Client: The target is a GIY-YIG nuclease family protein: MTSGIYQLLIYLPYKVDIEIGKLGRFQFKSGYYVYTGSAMNGLESRITRHKRKQKRLHWHIDYLLEYAEIIDAVTYPTKDRLECAFNNRILLMQNCQIPVKYFGSSDCNCITHLLYFEEKPNIAP

The starting minibinder is: MPPSKFIDKDGKLSPELREYLQEALLETIKEFKPEGDKRLLEILKEYFKKNPGKYSKSFLEKVEKI

Predicted complex (target, then binder):
Amino acid sequence: MTSGIYQLLIYLPYKVDIEIGKLGRFQFKSGYYVYTGSAMNGLESRITRHKRKQKRLHWHIDYLLEYAEIIDAVTYPTKDRLECAFNNRILLMQNCQIPVKYFGSSDCNCITHLLYFEEKPNIAP
Amino acid sequence: MPPSKFIDKDGKLSPELREYLQEALLETIKEFKPEGDKRLLEILKEYFKKNPGKYSKSFLEKVEKI
């Protein structure tokens, strides 16, 4: 099992209101989202799960992915705790917006791990 | 920790929060560098070079020295 960091490029085709678990109800604009996460028990298994539409909703991102499509995924195999560094790199990009604070960030000091862009961002290394 | 008041109603970062995040990122890279995976450190440095967007010149100079 390869552990590490992953980033999902997600497309939401329509504006939609979504209840994100216990975090609350938020309106999501159409456009592009980047989600940063980590997987301790297999990067490819985790990404495969995120791509499935039939699954028990568990993570915040699961609720968004009922309406949105993963259009790309990037992985960084590592045992190092660099998830927040990779998230902050995207957060600092031009035209980045924060749609929901505390999204997917309960285990770190990042303000959020879900980032919004009107235009498709380049998240590849 | 950045306070939530540094994010405007459109979800954009204030200049103060951007500076805080740049400094936090530099600290992460410095702390990680002696013992960390050099491949990931180089990937991070290359990201900043390829995407010279809203990063301060001072930040970019400090990253190059790490």

Consultant: Every structure and every effect on binding discussed here is a computational prediction, not a measurement.

Client: The binder's loop residue F32 rests on target D80 and L82. What does F32I do?

Consultant: The design ranks about the same, so the start remains the reference, our best design so far. Isoleucine keeps the L82 contact and gives up D80, which suggests that a smaller hydrophobic side chain suffices here.

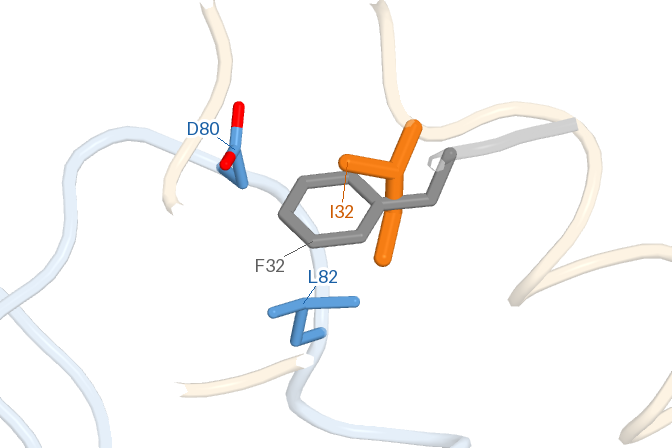
F32I beside target D80 and L82, with the old side chain gray, the new one orange and target residues blue. Dashes in these pictures mark polar contacts in a single prediction; the description keeps to bonds found in a majority of the models.

Client: In binder helix 1, R18 lies against target L92 and hydrogen-bonds to its backbone. How about R18N?

Consultant: It ranks worse, and the binder can no longer be placed reliably. Asparagine may be too short to reach that backbone.

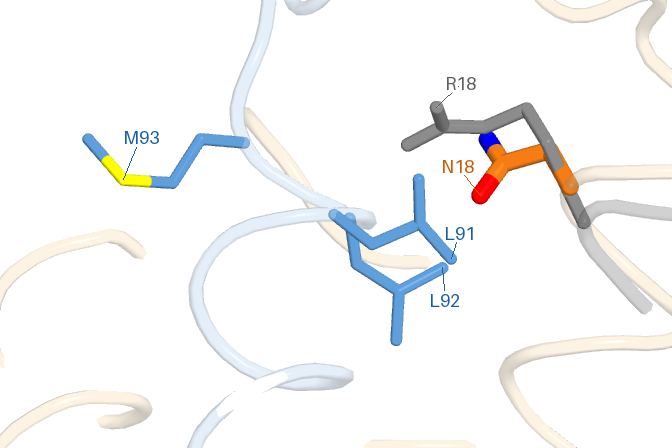
R18N with target L91, L92 and M93.

Client: The binder's loop residue S4 touches target K101. What happens with S4G?

Consultant: The ranking is essentially unchanged, and the reference stays. Glycine only grazes K101, so the serine contact probably contributes little.

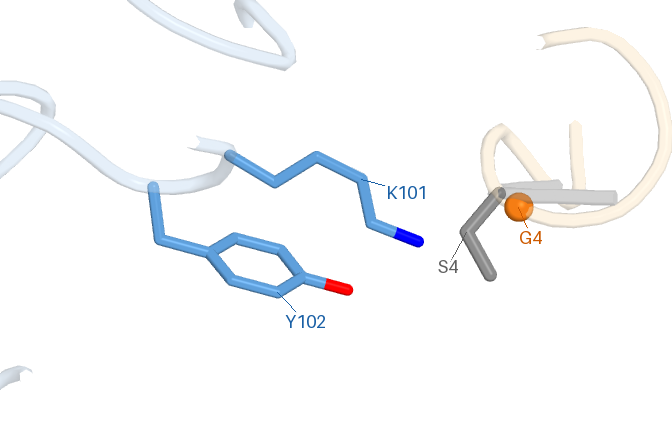
S4G with target K101 and Y102.

Client: K12, in a binder loop, just brushes target C96 and Q97. And K12F?

Consultant: That ranks better and becomes the reference. The ring settles against target N95 and Q97, and the backbone of binder D10 gains a hydrogen bond to Q97, although some contacts with target R89 go. A flat ring plausibly covers this target loop better than a flexible lysine.

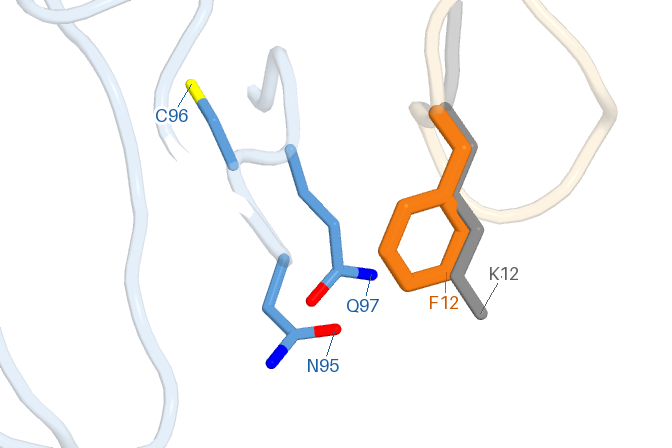
K12F with target N95, C96 and Q97.

Client: Binder F12 now sits on target N95 and Q97, and its neighbor L13 on target L91 and I98. What about F12L with L13Y?

Consultant: The pair ranks far worse, with no dependable binding arrangement predicted. Losing the ring at 12 could hurt, as could forcing a larger, more polar side chain onto the hydrophobic patch at 13.

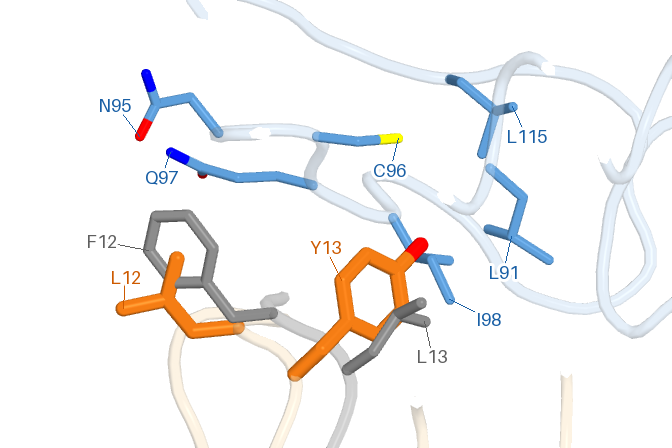
F12L and L13Y with target L91, N95, Q97 and I98.

Client: Suppose that same F12 changes through F12Y, alongside K50N at a helix 2 position with no lasting target contact?

Consultant: This design ranks far better, and both changes enter the reference. Y12 lies on target C96 and Q97, while N50 skims target N122 and P125. Elsewhere, binder L25 gains target R89 and L92 as binder L21 loses contacts. Tyrosine may suit the polar loop by keeping the ring and adding a hydroxyl, but neither change can be credited alone.

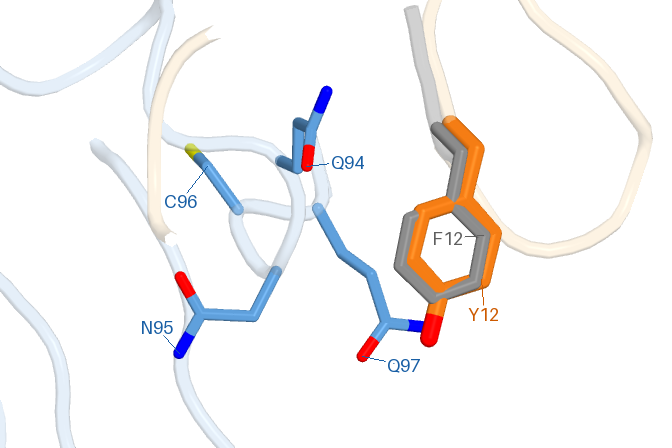
F12Y with target Q94, N95, C96 and Q97.

Client: Q22 in binder helix 1 leans on target L92, and the loop residue G53 lightly touches target Q94. How do Q22Y and G53Y fare?

Consultant: Far worse than the reference. The model leaves the binder's position uncertain, so crowding by one or both new rings is only a guess.

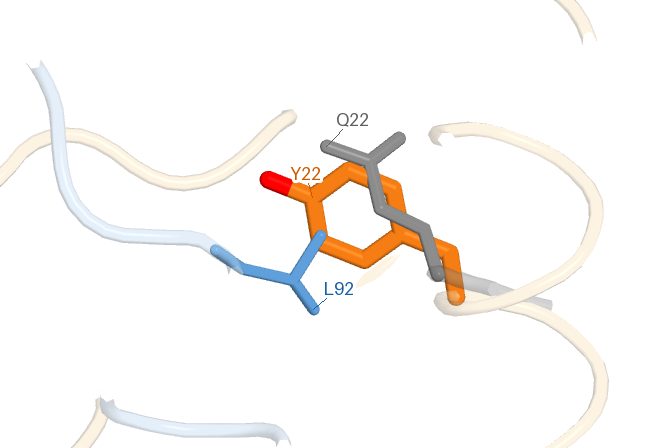
Q22Y with target L92.

Client: Take S4D, L40V and Y55Q. Binder S4 now only grazes target K101, and L40 in helix 2 touches target T78 and L82. The loop residue Y55 covers target L92 and M93 and hydrogen-bonds to the R89 backbone.

Consultant: Together they rank far worse. D4 brushes target K101 and Y102, V40 meets target L82 and F86, and Q55 has no stable partner. Losing the tyrosine's ring and hydrogen bond is a plausible cause, though the other changes may share the blame.

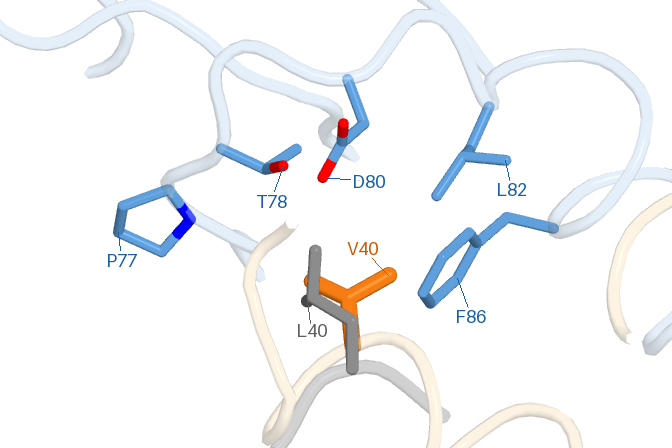
L40V with target T78, D80, L82 and F86.

Client: What of Y12S, Q22P and L40N? In the reference, Y12 contacts target C96 and Q97, Q22 target L92, and L40 target T78 and L82.

Consultant: The design ranks far worse and yields no trustworthy complex. Any of the three could be responsible: serine removes a ring, proline tends to break a helix, and asparagine puts a polar group beside a target leucine.

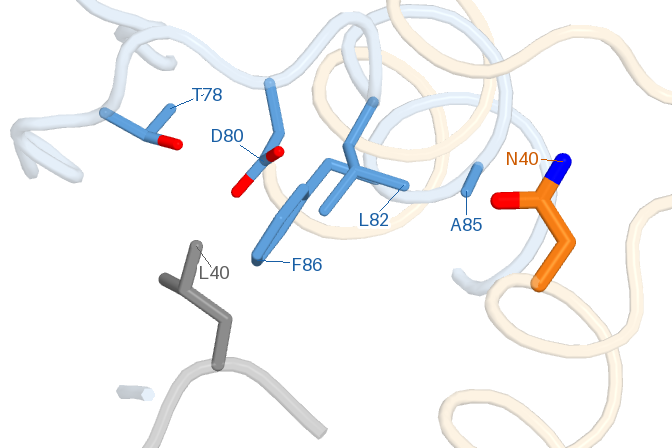
L40N laid onto the earlier design's pose, with target T78, L82 and F86.

Client: Binder L13 touches target L91, and L25 in helix 1 spans target A85, R89 and L92. What do L13F and L25V do?

Consultant: They rank far worse, and the new contacts are too uncertain to read. Both changes keep the side chain hydrophobic, so shape probably matters. Phenylalanine may be too bulky, or valine too short and less suited to a helix.

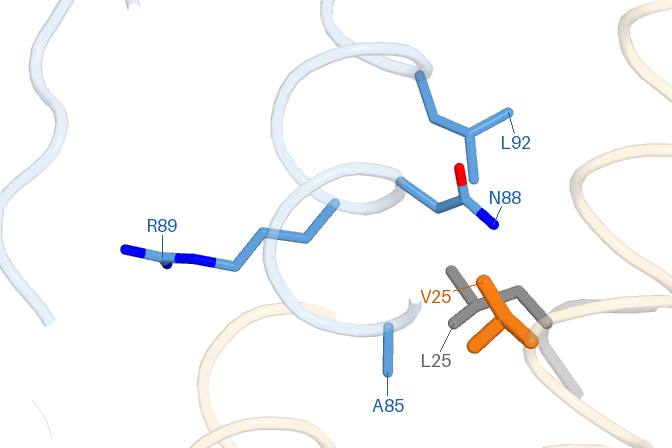
L25V with target A85, N88, R89 and L92.

Client: Y47 in binder helix 2 lies across target R89, I90 and M93 and hydrogen-bonds to the N122 backbone. Binder Y55 holds target R89, L92 and M93. And if we combine Y47L and Y55W?

Consultant: The result ranks far worse, without a reliable placement. Both tyrosine hydroxyls disappear and both shapes change, which may cost hydrogen bonds as well as fit.

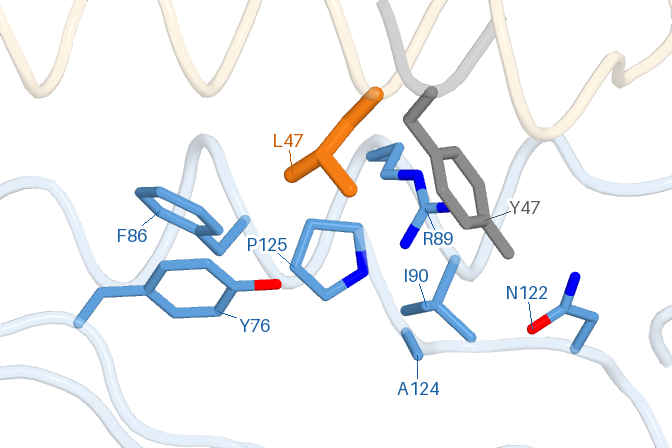
Y47L with target F86, R89, I90 and N122.

Client: What about Q22Y alone, where the binder's glutamine rests on target L92?

Consultant: It ranks far worse, so this change is damaging even without G53Y. Tyrosine still touches L92. Binder N51 loses target M93, but other contacts appear, and the contacts do not explain so large a drop.

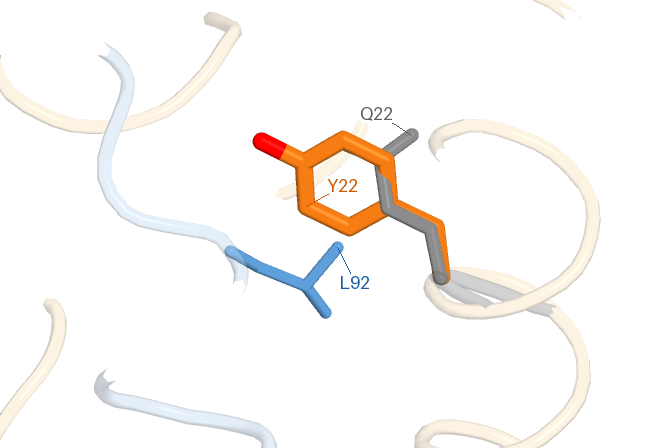
Q22Y beside target L92.

Client: Consider R18K, E27N and K54T. Binder R18 hydrogen-bonds to the target L92 backbone and touches Q94, while E27, also in helix 1, has no regular partner. The loop residue K54 touches target M93 and shares a backbone hydrogen bond with Q94.

Consultant: This set ranks far worse. K18 touches target L92, T54 touches L92 and M93, and N27 stays unengaged. Both hydrogen bonds are gone, a likely cost that agrees with R18N, although the changes are not separated here.

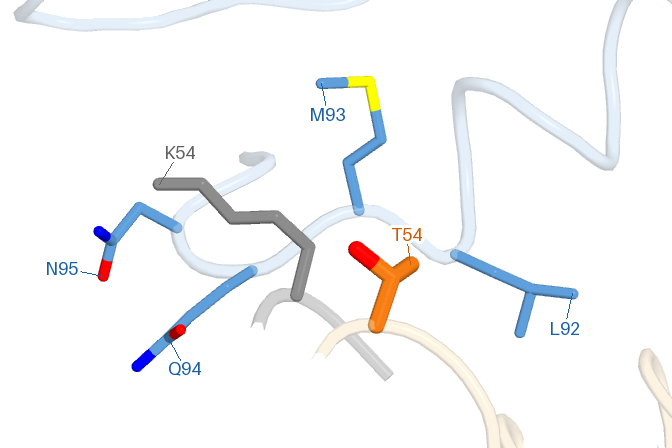
K54T with target L92, M93, Q94 and N95.

Client: How does Y47M do, replacing the binder tyrosine that meets target R89, I90, M93 and the N122 backbone?

Consultant: It ranks far worse. Methionine keeps target R89 but shifts toward Y76, F86 and P125, and the hydrogen bond is lost. A hydrophobic side chain alone seems insufficient, perhaps because this site rewards a rigid ring with a polar tip.

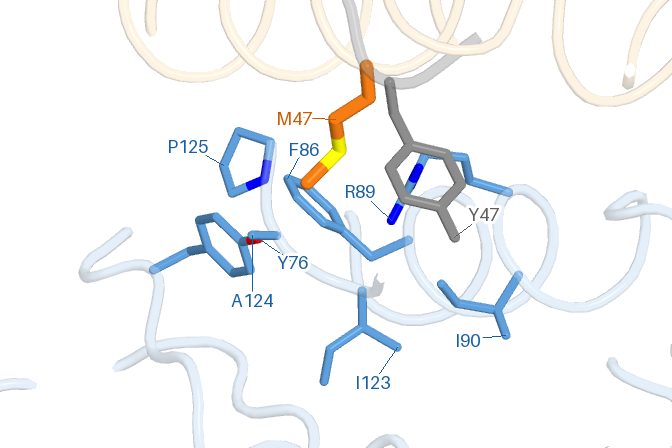
Y47M with target Y76, F86, R89 and P125.

Client: In the binder, L17 of helix 1 touches target I111, the loop residue G36 has no persistent contact, and F48 of helix 2 touches target R89. What comes of L17R, G36A and F48P?

Consultant: The design ranks better, and all three carry into the reference. R17 only skims target N109 and I111, A36 brushes target D80, and P48 makes no lasting contact. Those contacts do not explain the gain, and proline usually disturbs helices. The binder may sit differently, since its M1, L13 and L21 gain target K101, I98 and L92, respectively.

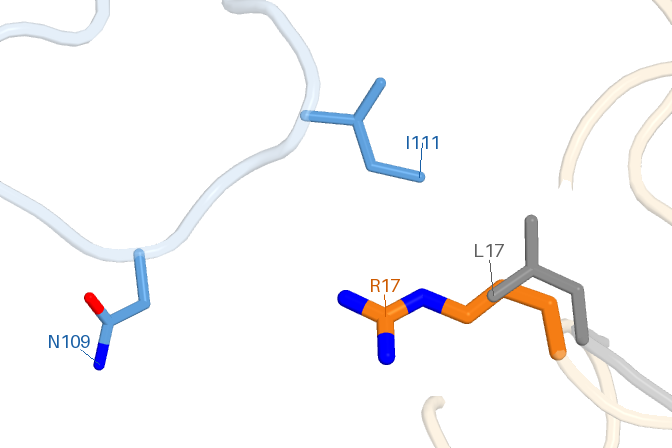
L17R with target N109 and I111.

Client: Binder K54 still lies on target M93, its backbone bonded to that of Q94. What about K54Q?

Consultant: That ranks worse, even though glutamine keeps both interactions and adds a hydrogen bond to the Q94 backbone. Binder L21 and L25 lose target L92 while helix 2 gains contacts, so an unfavorable shift may outweigh the extra bond.

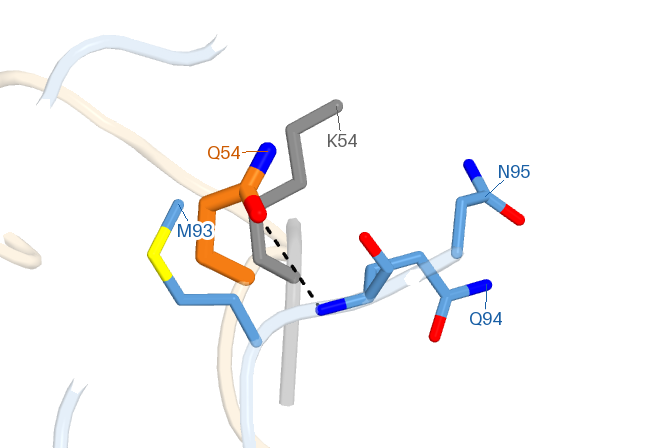
K54Q with target M93, Q94 and N95.

Client: And Q22M, at the binder glutamine against target L92?

Consultant: Here the ranking is far worse, and no clear docking emerges. With tyrosine also faring badly, glutamine's size or polar amide may matter in a way its visible contact does not reveal.

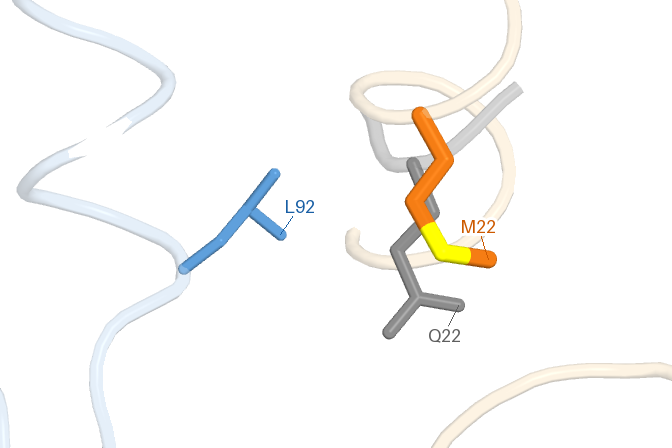
Q22M with target L92.

Client: L44 in binder helix 2 sits against target A85, F86 and R89. What does L44F give?

Consultant: A design that ranks better and becomes the reference. Phenylalanine meets the same residues, and its broader ring probably fills the space along the target helix more fully. Binder N51 also regains target M93. The gain comes even though binder D37 loses its backbone hydrogen bond to target D80 and their negative charges now lie close.

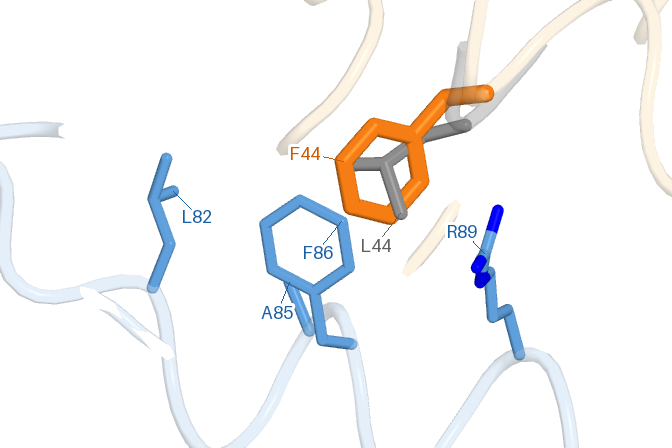
L44F with target L82, A85, F86 and R89.

Client: A helical turn away, binder L40 touches target L82 and F86. How about L40M?

Consultant: It ranks about level, so the reference keeps leucine. Methionine holds both contacts and adds target T78, suggesting that either hydrophobic side chain serves.

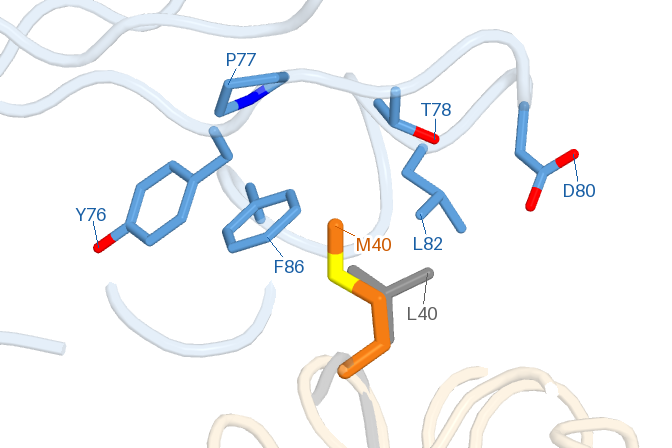
L40M with target T78, L82 and F86.

Client: Which design is best overall?

Consultant: The one made by L44F, which ranks far better than the start and has a confidently predicted interface. It carries K12Y, L17R, G36A, L44F, F48P and K50N: MPPSKFIDKDGYLSPERREYLQEALLETIKEFKPEADKRLLEIFKEYPKNNPGKYSKSFLEKVEKI

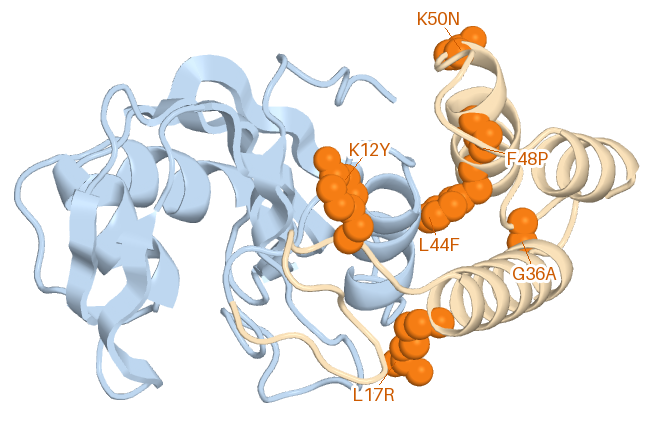
The final complex, with the target pale blue, the binder pale orange and side chains that differ from the start as orange spheres.

Client: So what does this target want from a binder?

Consultant: The predictions favor hydrophobic cover along the target helix from A85 to L92, supplied by binder L13, L21, L25 and F44, with leucine or methionine at 40. They also favor an aromatic ring at binder position 12, against the target loop from N95 to Q97.

Hydrogen bonds to the target's backbone surround that cover. Binder R18, Y47 and Y55 reach target L92, N122 and R89, respectively, while the backbones of binder G11 and K54 pair with target I98 and Q94. Binder positions 4 and 32 tolerate the smaller glycine and isoleucine.

Single changes argue against shortening R18 to asparagine, replacing Q22 with tyrosine or methionine, swapping Y47 for methionine, or trading K54 for glutamine. Combined changes warn, less certainly, against rings at binder position 13, valine at 25 and replacing Y55. An added contact is not enough in itself: the predictions favor side chains that fit while preserving the hold around target R89 and L92.